# Mutating a minibinder against a KOW domain-containing protein

The chemical problem at this site was to cover a surface where oily, polar and charged groups lie close together. The target, a KOW domain-containing protein from Eubacteriales, offered leucine and aromatic side chains alongside hydrogen-bonding groups, an arginine and several acids. Covering a polar group strips away its water, a cost that a partner can repay with interactions of its own.

Target sequence, possibly one domain of the protein: MSESKKTGSFLQRNERQFEVGDRVVTCNQTIGTVVRVDCDNNGVFIVVRLDVLPREFAYDPCDLKLI

Starting minibinder, 93 residues: PSLYEQFLELIIMVKGPFTLIVEVDGVEYEFPIDLRGVDESNAVETANRNIEALMKMAGLSKLEALEVLMTAARKGMRRPRVRFRVYKPQANQ

In silico complex, binder last:
Amino acid sequence: MSESKKTGSFLQRNERQFEVGDRVVTCNQTIGTVVRVDCDNNGVFIVVRLDVLPREFAYDPCDLKLI
Amino acid sequence: PSLYEQFLELIIMVKGPFTLIVEVDGVEYEFPIDLRGVDESNAVETANRNIEALMKMAGLSKLEALEVLMTAARKGMRRPRVRFRVYKPQANQ
């Protein structure tokens, strides 16, 4: 209920909390499915196929929430 | 509200100039955005102009351009340059 603070391990686990097949909602309230998690020199991207669009989009983990 | 209606509300709040670097199918497009002076009287014209310009520049559908622009505007409140990637449609792969 009162989860105002999480420390330490949260940052590492936030990137690993998204798995292929997860249902997510974006910062725009659009809904989709995680198709992969990519990582490059700029950081971690969560690639999502939105339900209403035929393309995949690469979101920052902070722009997504699990449904 | 529809994505379009959400975008109208968002562009009135976002003021600063920023640059969207949208990567579509491996090709980068630089799309400067300046929303200073946008209010209810010009929001529709401003939104339509930006949507159409991005659709034409990057070869996106209207809904795709809206998703990109909304994401960029939310990030652009805090950053002068924002990047967003869109991939080629997955044909049963």
């Amino acid at each position: 209920m009162s989860e105002s603070k999480k420390t330490g391990s949260f940052l590492q686990r936030n990137e690993r909390q998204f798995e292929v097949g997860d249902r997510v909602v974006t910062c725009n309230q659009t809904i989709g499915t995680v198709v992969r998690v990519d990582c490059d020199n700029n950081g971690v991207f969560i690639v999502v196929r939105l339900d209403v669009l035929p393309r995949e989009f690469a979101y920052d983990p902070c722009d997504l929430k699990l449904i | 509200p529809s994505l379009y209606e959400q975008f109208l509300e968002l562009i009135i709040m976002v003021k600063g100039p920023f640059t969207l670097i949208v990567e579509v199918d491996g090709v980068e497009y630089e799309f400067p955005i300046d929303l200073r002076g946008v209010d209810e009287s010009n929001a529709v014209e401003t939104a339509n102009r930006n949507i159409e310009a991005l659709m034409k520049m990057a070869g996106l559908s209207k809904l795709e351009a809206l998703e990109v622009l909304m994401t960029a505007a939310r990030k652009g409140m805090r950053r002068p340059r924002v990047r967003f990637r869109v991939y080629k449609p997955q044909a049963n792969q």

All structures and binding changes here came from computer prediction, and none was measured in the lab.

In the starting model, the binder's third helix lay across target N28, T30 and F57, while its third strand paired with the backbone of target E56 and A58. Each step made a mutation in the working design, meaning the best binder so far, and was compared with it.

## Step 1: D25Q

Binder D25, in a loop, formed a salt bridge with target R55. With glutamine there, predicted binding was weaker. Q25 found no lasting partner, and the likely cost was the negative charge that had complemented the arginine.

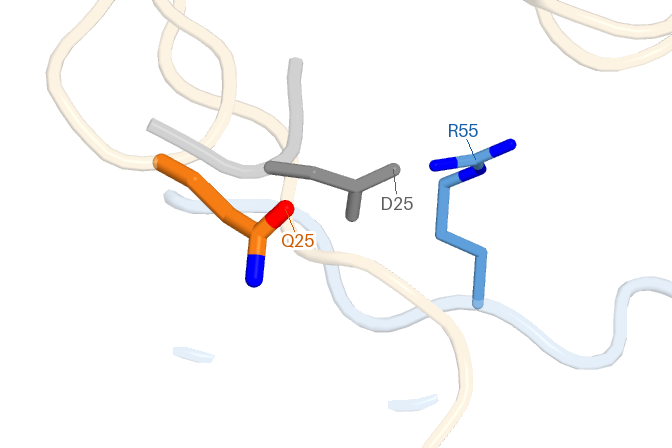
D25Q near target R55, with the old side chain in gray, the new one in orange and target residues in blue. Dashes in these pictures mark polar contacts in a single prediction; a bond that most other predictions lack is treated as absent in the text.

## Step 2: K88R

The binder's loop residue K88 only brushed target R55. Arginine was predicted to be tolerated, but brought no gain and was not kept. R88 put a positive charge near R55, so the swap probably just traded one poorly matched cation for another.

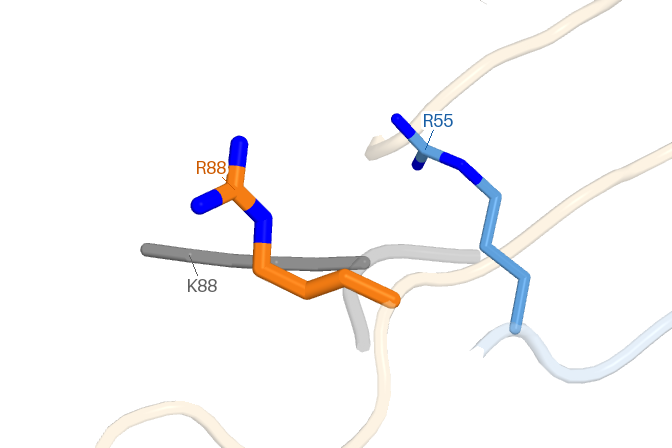
K88R beside target R55.

## Step 3: E64W

Binder E64, on the third helix, lay against target L53, R55 and F57 and made a salt bridge with R55. Tryptophan caused a large predicted loss. The model could not place this binder reliably, leaving no new contacts to interpret. Removing the charge and adding a bulky ring may both have hurt.

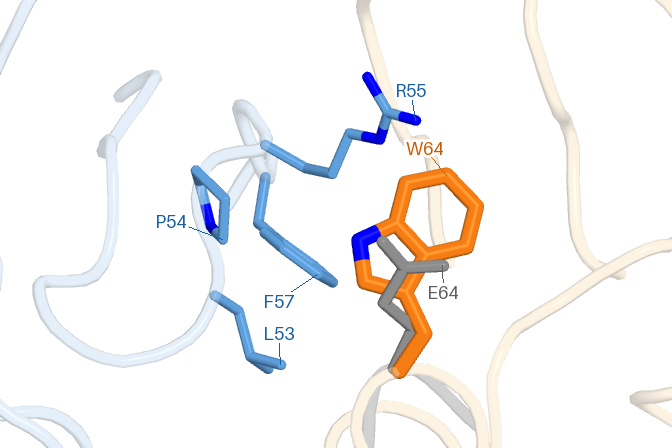
E64W with target L53, P54, R55 and F57.

## Step 4: E67L

One turn along, binder E67 hydrogen-bonded to target N28, T30 and Y59, and also rested against L50 and F57. Predicted affinity fell with leucine. L67 kept the hydrophobic contacts with L50 and F57, but its side chain cannot hydrogen-bond. The target's polar groups probably needed the acceptors that glutamate had supplied.

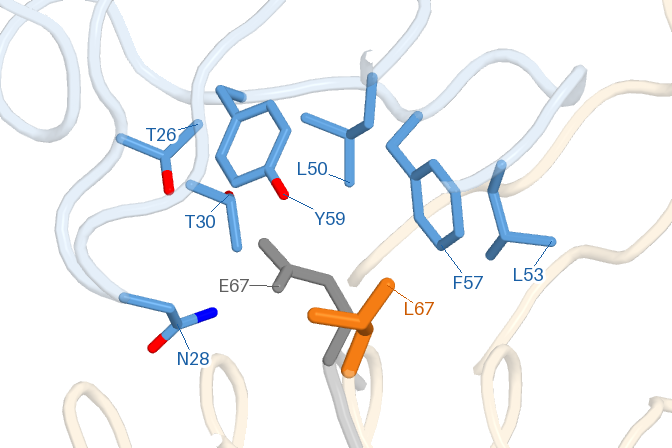
E67L among target T26, N28, T30, L50, L53, F57 and Y59.

## Step 5: K75Q

Farther along that helix, binder K75 formed salt bridges with target D60 and D63. The glutamine variant was less likely to bind, by the model. Q75 hydrogen-bonded to target D63, and binder R79 picked up a salt bridge with target D60. Apparently neither made up for losing a positive charge that reached both acids.

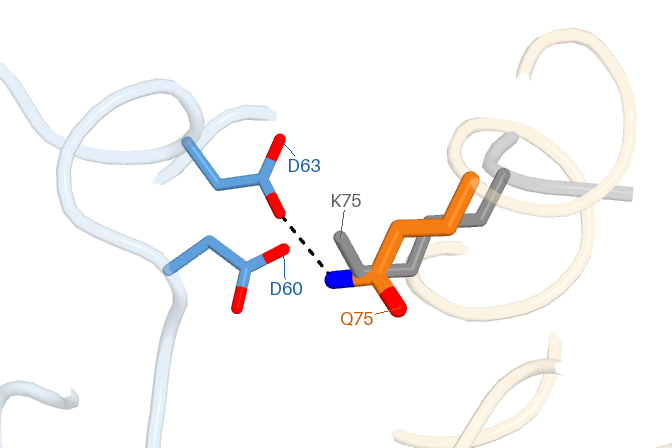
K75Q with target D60 and D63.

## Step 6: M70G

Binder M70, also on the third helix, leaned against target N28. Glycine was predicted to be advantageous, and M70G entered the working design.

G70 hardly met N28, but binder Q6 now lay against that residue and hydrogen-bonded to its backbone. Binder T71 gained contact with target C27, while binder F84 lost contact with target A58. Glycine usually destabilizes a helix, but here removing the methionine may have made room for a closer, more polar fit around N28.

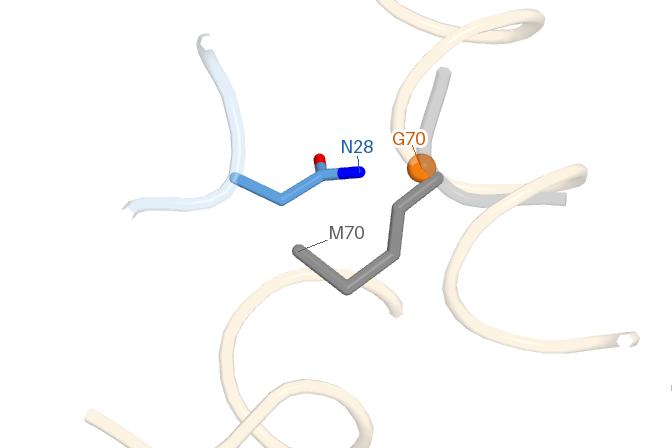
M70G beside target N28.

## Step 7: R83L

Binder R83, on the third strand, had only a glancing contact with target N42. Leucine left predicted binding about the same and was not adopted. L83 was just as marginal, although binder F84 regained target A58. The arginine's charge seemed to contribute little here.

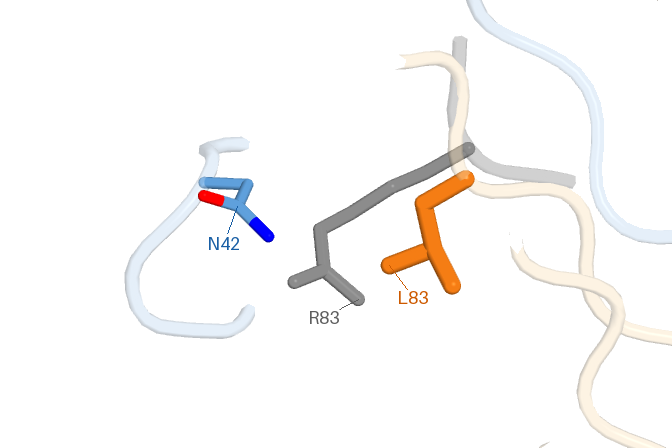
R83L near target N42.

## Step 8: L3F

On the binder's first helix, L3 sat against target N28 and T30. Phenylalanine was predicted to be severely damaging. F3 kept only T30, binder Q6 lost its hold on N28, and binder D25 lost its salt bridge with target R55. The larger, rigid ring may have disturbed the close fit around N28 and shifted the binder.

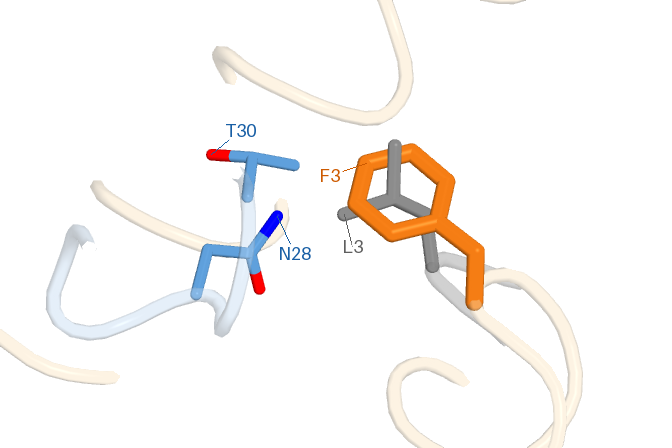
L3F with target N28 and T30.

## Step 9: K88R

This mutation came up again, now with G70 present and binder K88 still only skimming target R55. Predicted affinity held level, and lysine stayed. R88 again set like charges close together, apparently at no more cost than lysine.

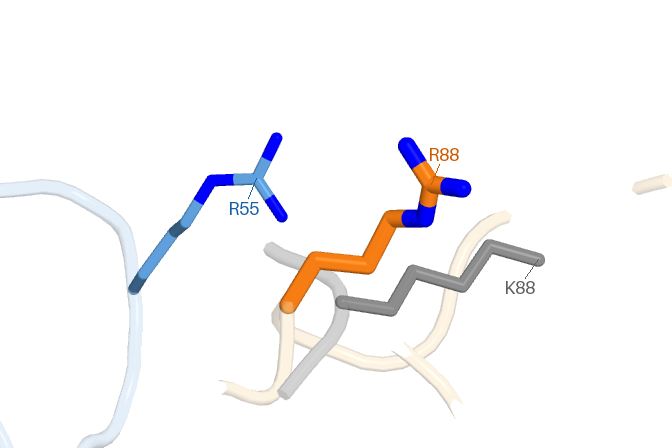
K88R in the M70G background, beside target R55.

## Step 10: E67K

Binder E67 still hydrogen-bonded to target N28, T30 and Y59 and touched L50 and F57, with a backbone hydrogen bond to N28 as well. Lysine made predicted binding far weaker, and no trustworthy arrangement of the complex emerged. Like leucine, lysine has no side-chain acceptor, and it may also have forced a positive charge into surroundings suited to a carboxylate.

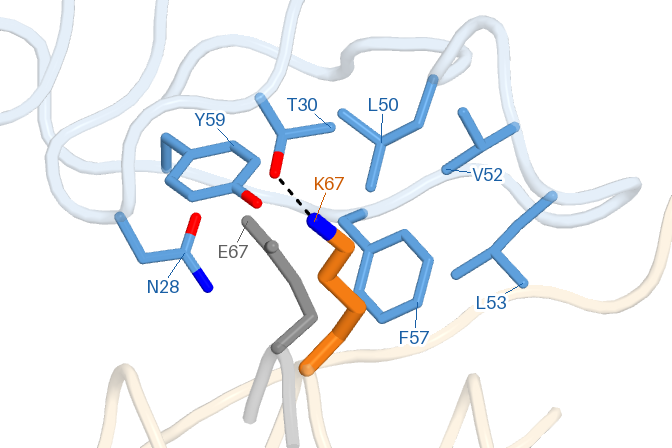
E67K among target N28, T30, L50, V52, L53, F57 and Y59.

## Step 11: S61W

Binder S61, in the loop before the third helix, had no persistent contact with the target. With tryptophan, predicted affinity fell sharply. The model was unsure how the proteins fitted together, and the contacts do not explain the loss. Crowding near target L53 or a distorted binder loop are only possibilities.

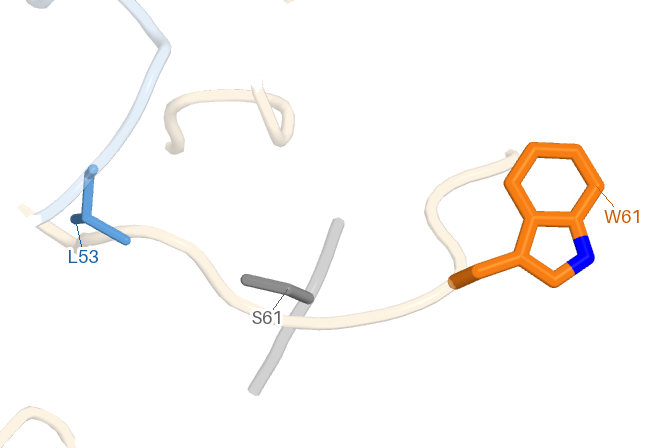
S61W near target L53, with the variant laid onto the earlier design's pose.

## Step 12: T71G

Binder T71, on the third helix, touched target C27 and hydrogen-bonded to N28. Glycine gave a predicted loss. G71 only grazed N28, and binder F84 came away from target F57. New contacts, from binder V68 to target F57 and binder Q90 to target E56, did not compensate. Threonine's hydroxyl and compact shape were probably missed, and adjacent glycines may have loosened the helix.

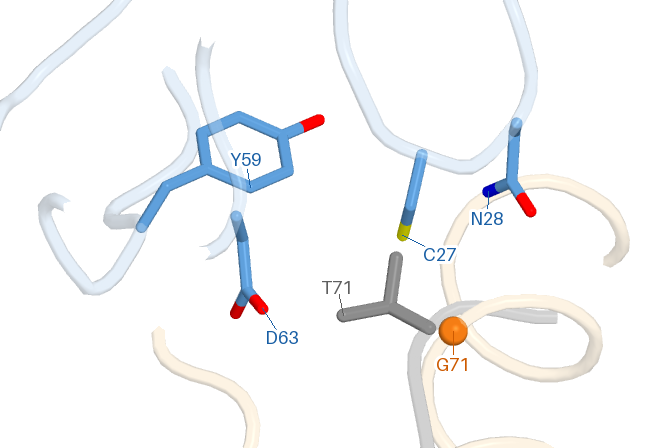
T71G with target C27, N28, Y59 and D63.

## Step 13: V24I

Binder V24, on the first strand, lay at the fringe of target R55. Isoleucine was predicted to be tolerated without any advantage, so valine remained. I24 was equally peripheral. Binder D25 lost its salt bridge with R55 while binder R79 gained one with target D60, changes that may have offset each other.

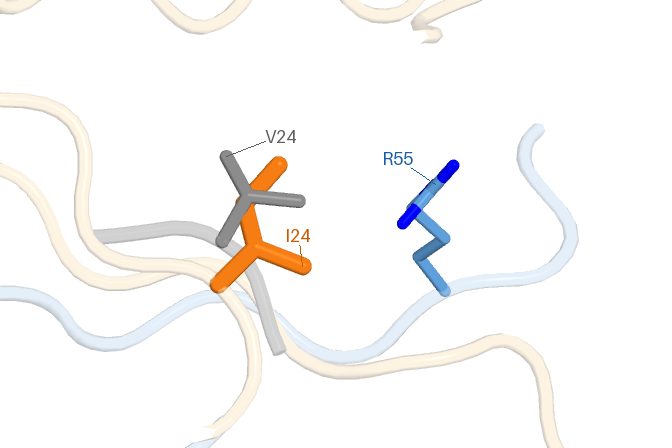
V24I near target R55.

## Step 14: E64Y

In the working design, binder E64 touched target R55 and F57 and retained its salt bridge with R55. The tyrosine variant was much less likely to bind, by the model. Y64 lay against target L53, R55 and F57, and binder R79 paired with target D60, but the bridge from position 64 was gone. Taken with E64W, this suggests that aromatic contact could not replace the acid, although charge and size were never varied separately.

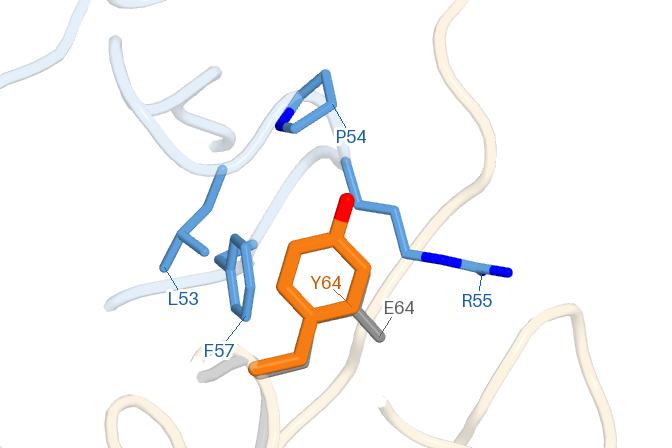
E64Y with target L53, P54, R55 and F57.

## Step 15: R83Y

Binder R83 still made only slight contact with target N42. Predicted binding was essentially unchanged with tyrosine, which was not carried forward. Y83 had no consistent target partner. As with leucine, the side chain was probably too peripheral to matter.

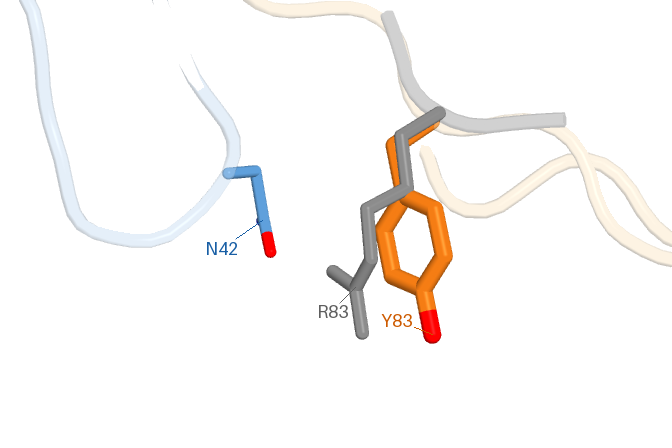
R83Y near target N42.

## Step 16: V24D

Binder V24, at the edge of target R55, was next replaced by aspartate. The mutation was predicted to be neutral and was left out. D24 formed no salt bridge with R55, and binder D25 lost its own. Binder E67 gained a hydrogen bond to target T26 but left F57, which binder V68 and Y87 now touched. Binder R74 lost its hydrogen bond to the target C27 backbone. These shifts may have balanced out, and simply placing an acid near the arginine did not create an ion pair.

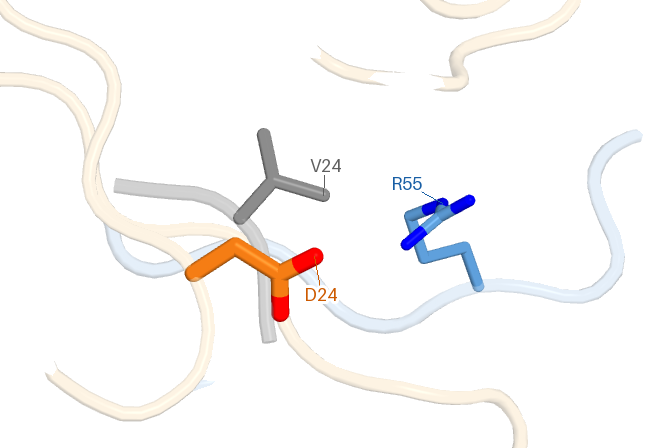
V24D near target R55.

## Step 17: F84Q

Binder F84, on the third strand, rested against target F57 and Y59. Predicted affinity rose with glutamine, and F84Q joined M70G in the working design.

Q84 only brushed target A58, but binder V68 gained contact with target F57 and binder R79 formed a salt bridge with target D60. Removing the ring may have let the third helix settle better. Both contacts had also appeared in variants that did not improve, so they do not fully explain the predicted gain.

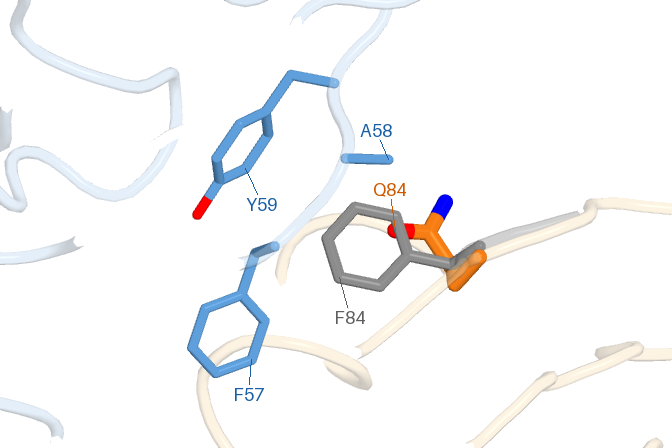
F84Q with target F57, A58 and Y59.

## Step 18: M13R

Binder M13, on the first helix, made no sustained contact with the target. Arginine left predicted affinity where it was and was not kept. R13 also found no partner, probably because it sat too far from the target.

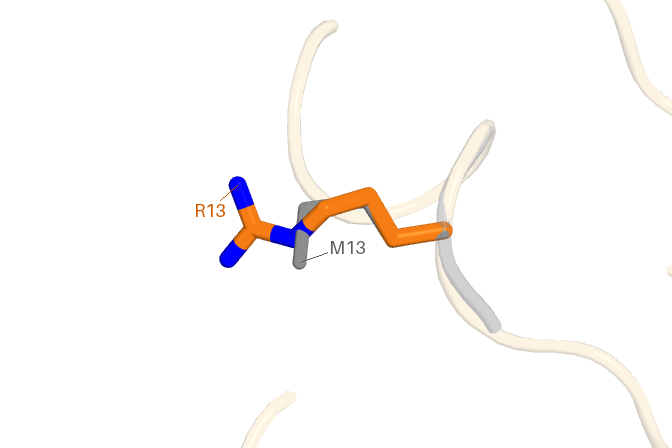
M13R, with no target residue close enough to be drawn.

## The resulting design

The best design overall carried M70G/F84Q. Its predicted binding was far stronger than that of the starting minibinder, and the model was confident in its interface.

Final sequence: PSLYEQFLELIIMVKGPFTLIVEVDGVEYEFPIDLRGVDESNAVETANRNIEALMKMAGLSKLEALEVLGTAARKGMRRPRVRQRVYKPQANQ

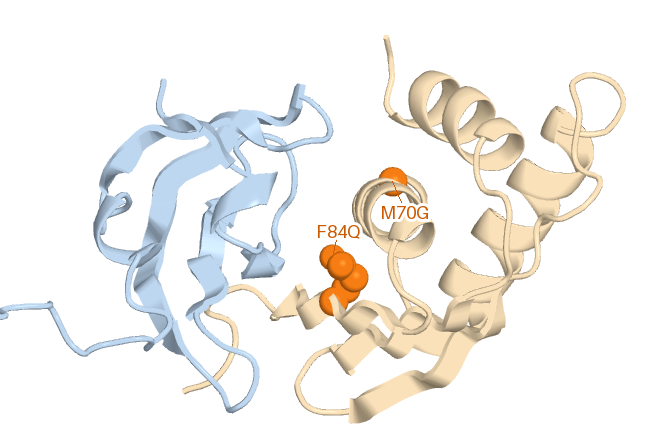
The whole final complex, with the target in pale blue, the binder in pale orange and side chains that differ from the start as orange spheres.

## What this target wants from a binder

The predictions favored a close, polar fit around target N28. Binder E67 supplied acceptors for target N28, T30 and Y59, supported by a small hydroxyl-bearing residue at binder 71 and leucine at binder 3. Binder Q6 and R74 added hydrogen bonds here, though neither was mutated.

They also favored complementary charges on either side. Target R55 was best met by acids at binder 64 and, less consistently, 25. Target D60 and D63 were best met by lysine at binder 75, with binder R79 also reaching D60.

Binder L63, V68 and V86 provided hydrophobic cover for target L53 and F57. Binder R85 and Y87 paired with the backbone of target A58 and E56, and R85 also formed a salt bridge with target D40. These contacts were modelled but not tested by mutation.

The predictions argued against large aromatics at binder 3, 61 and 64, and against removing the charges or hydrogen-bonding groups at 25, 64, 67, 71 and 75. The substitutions tried at binder 13, 24, 83 and 88 made little difference. Both predicted gains came from replacing a bulky hydrophobic residue, with glycine at binder 70 and glutamine at binder 84, which suggests that this target favors leaving room for neighboring side chains to reach it.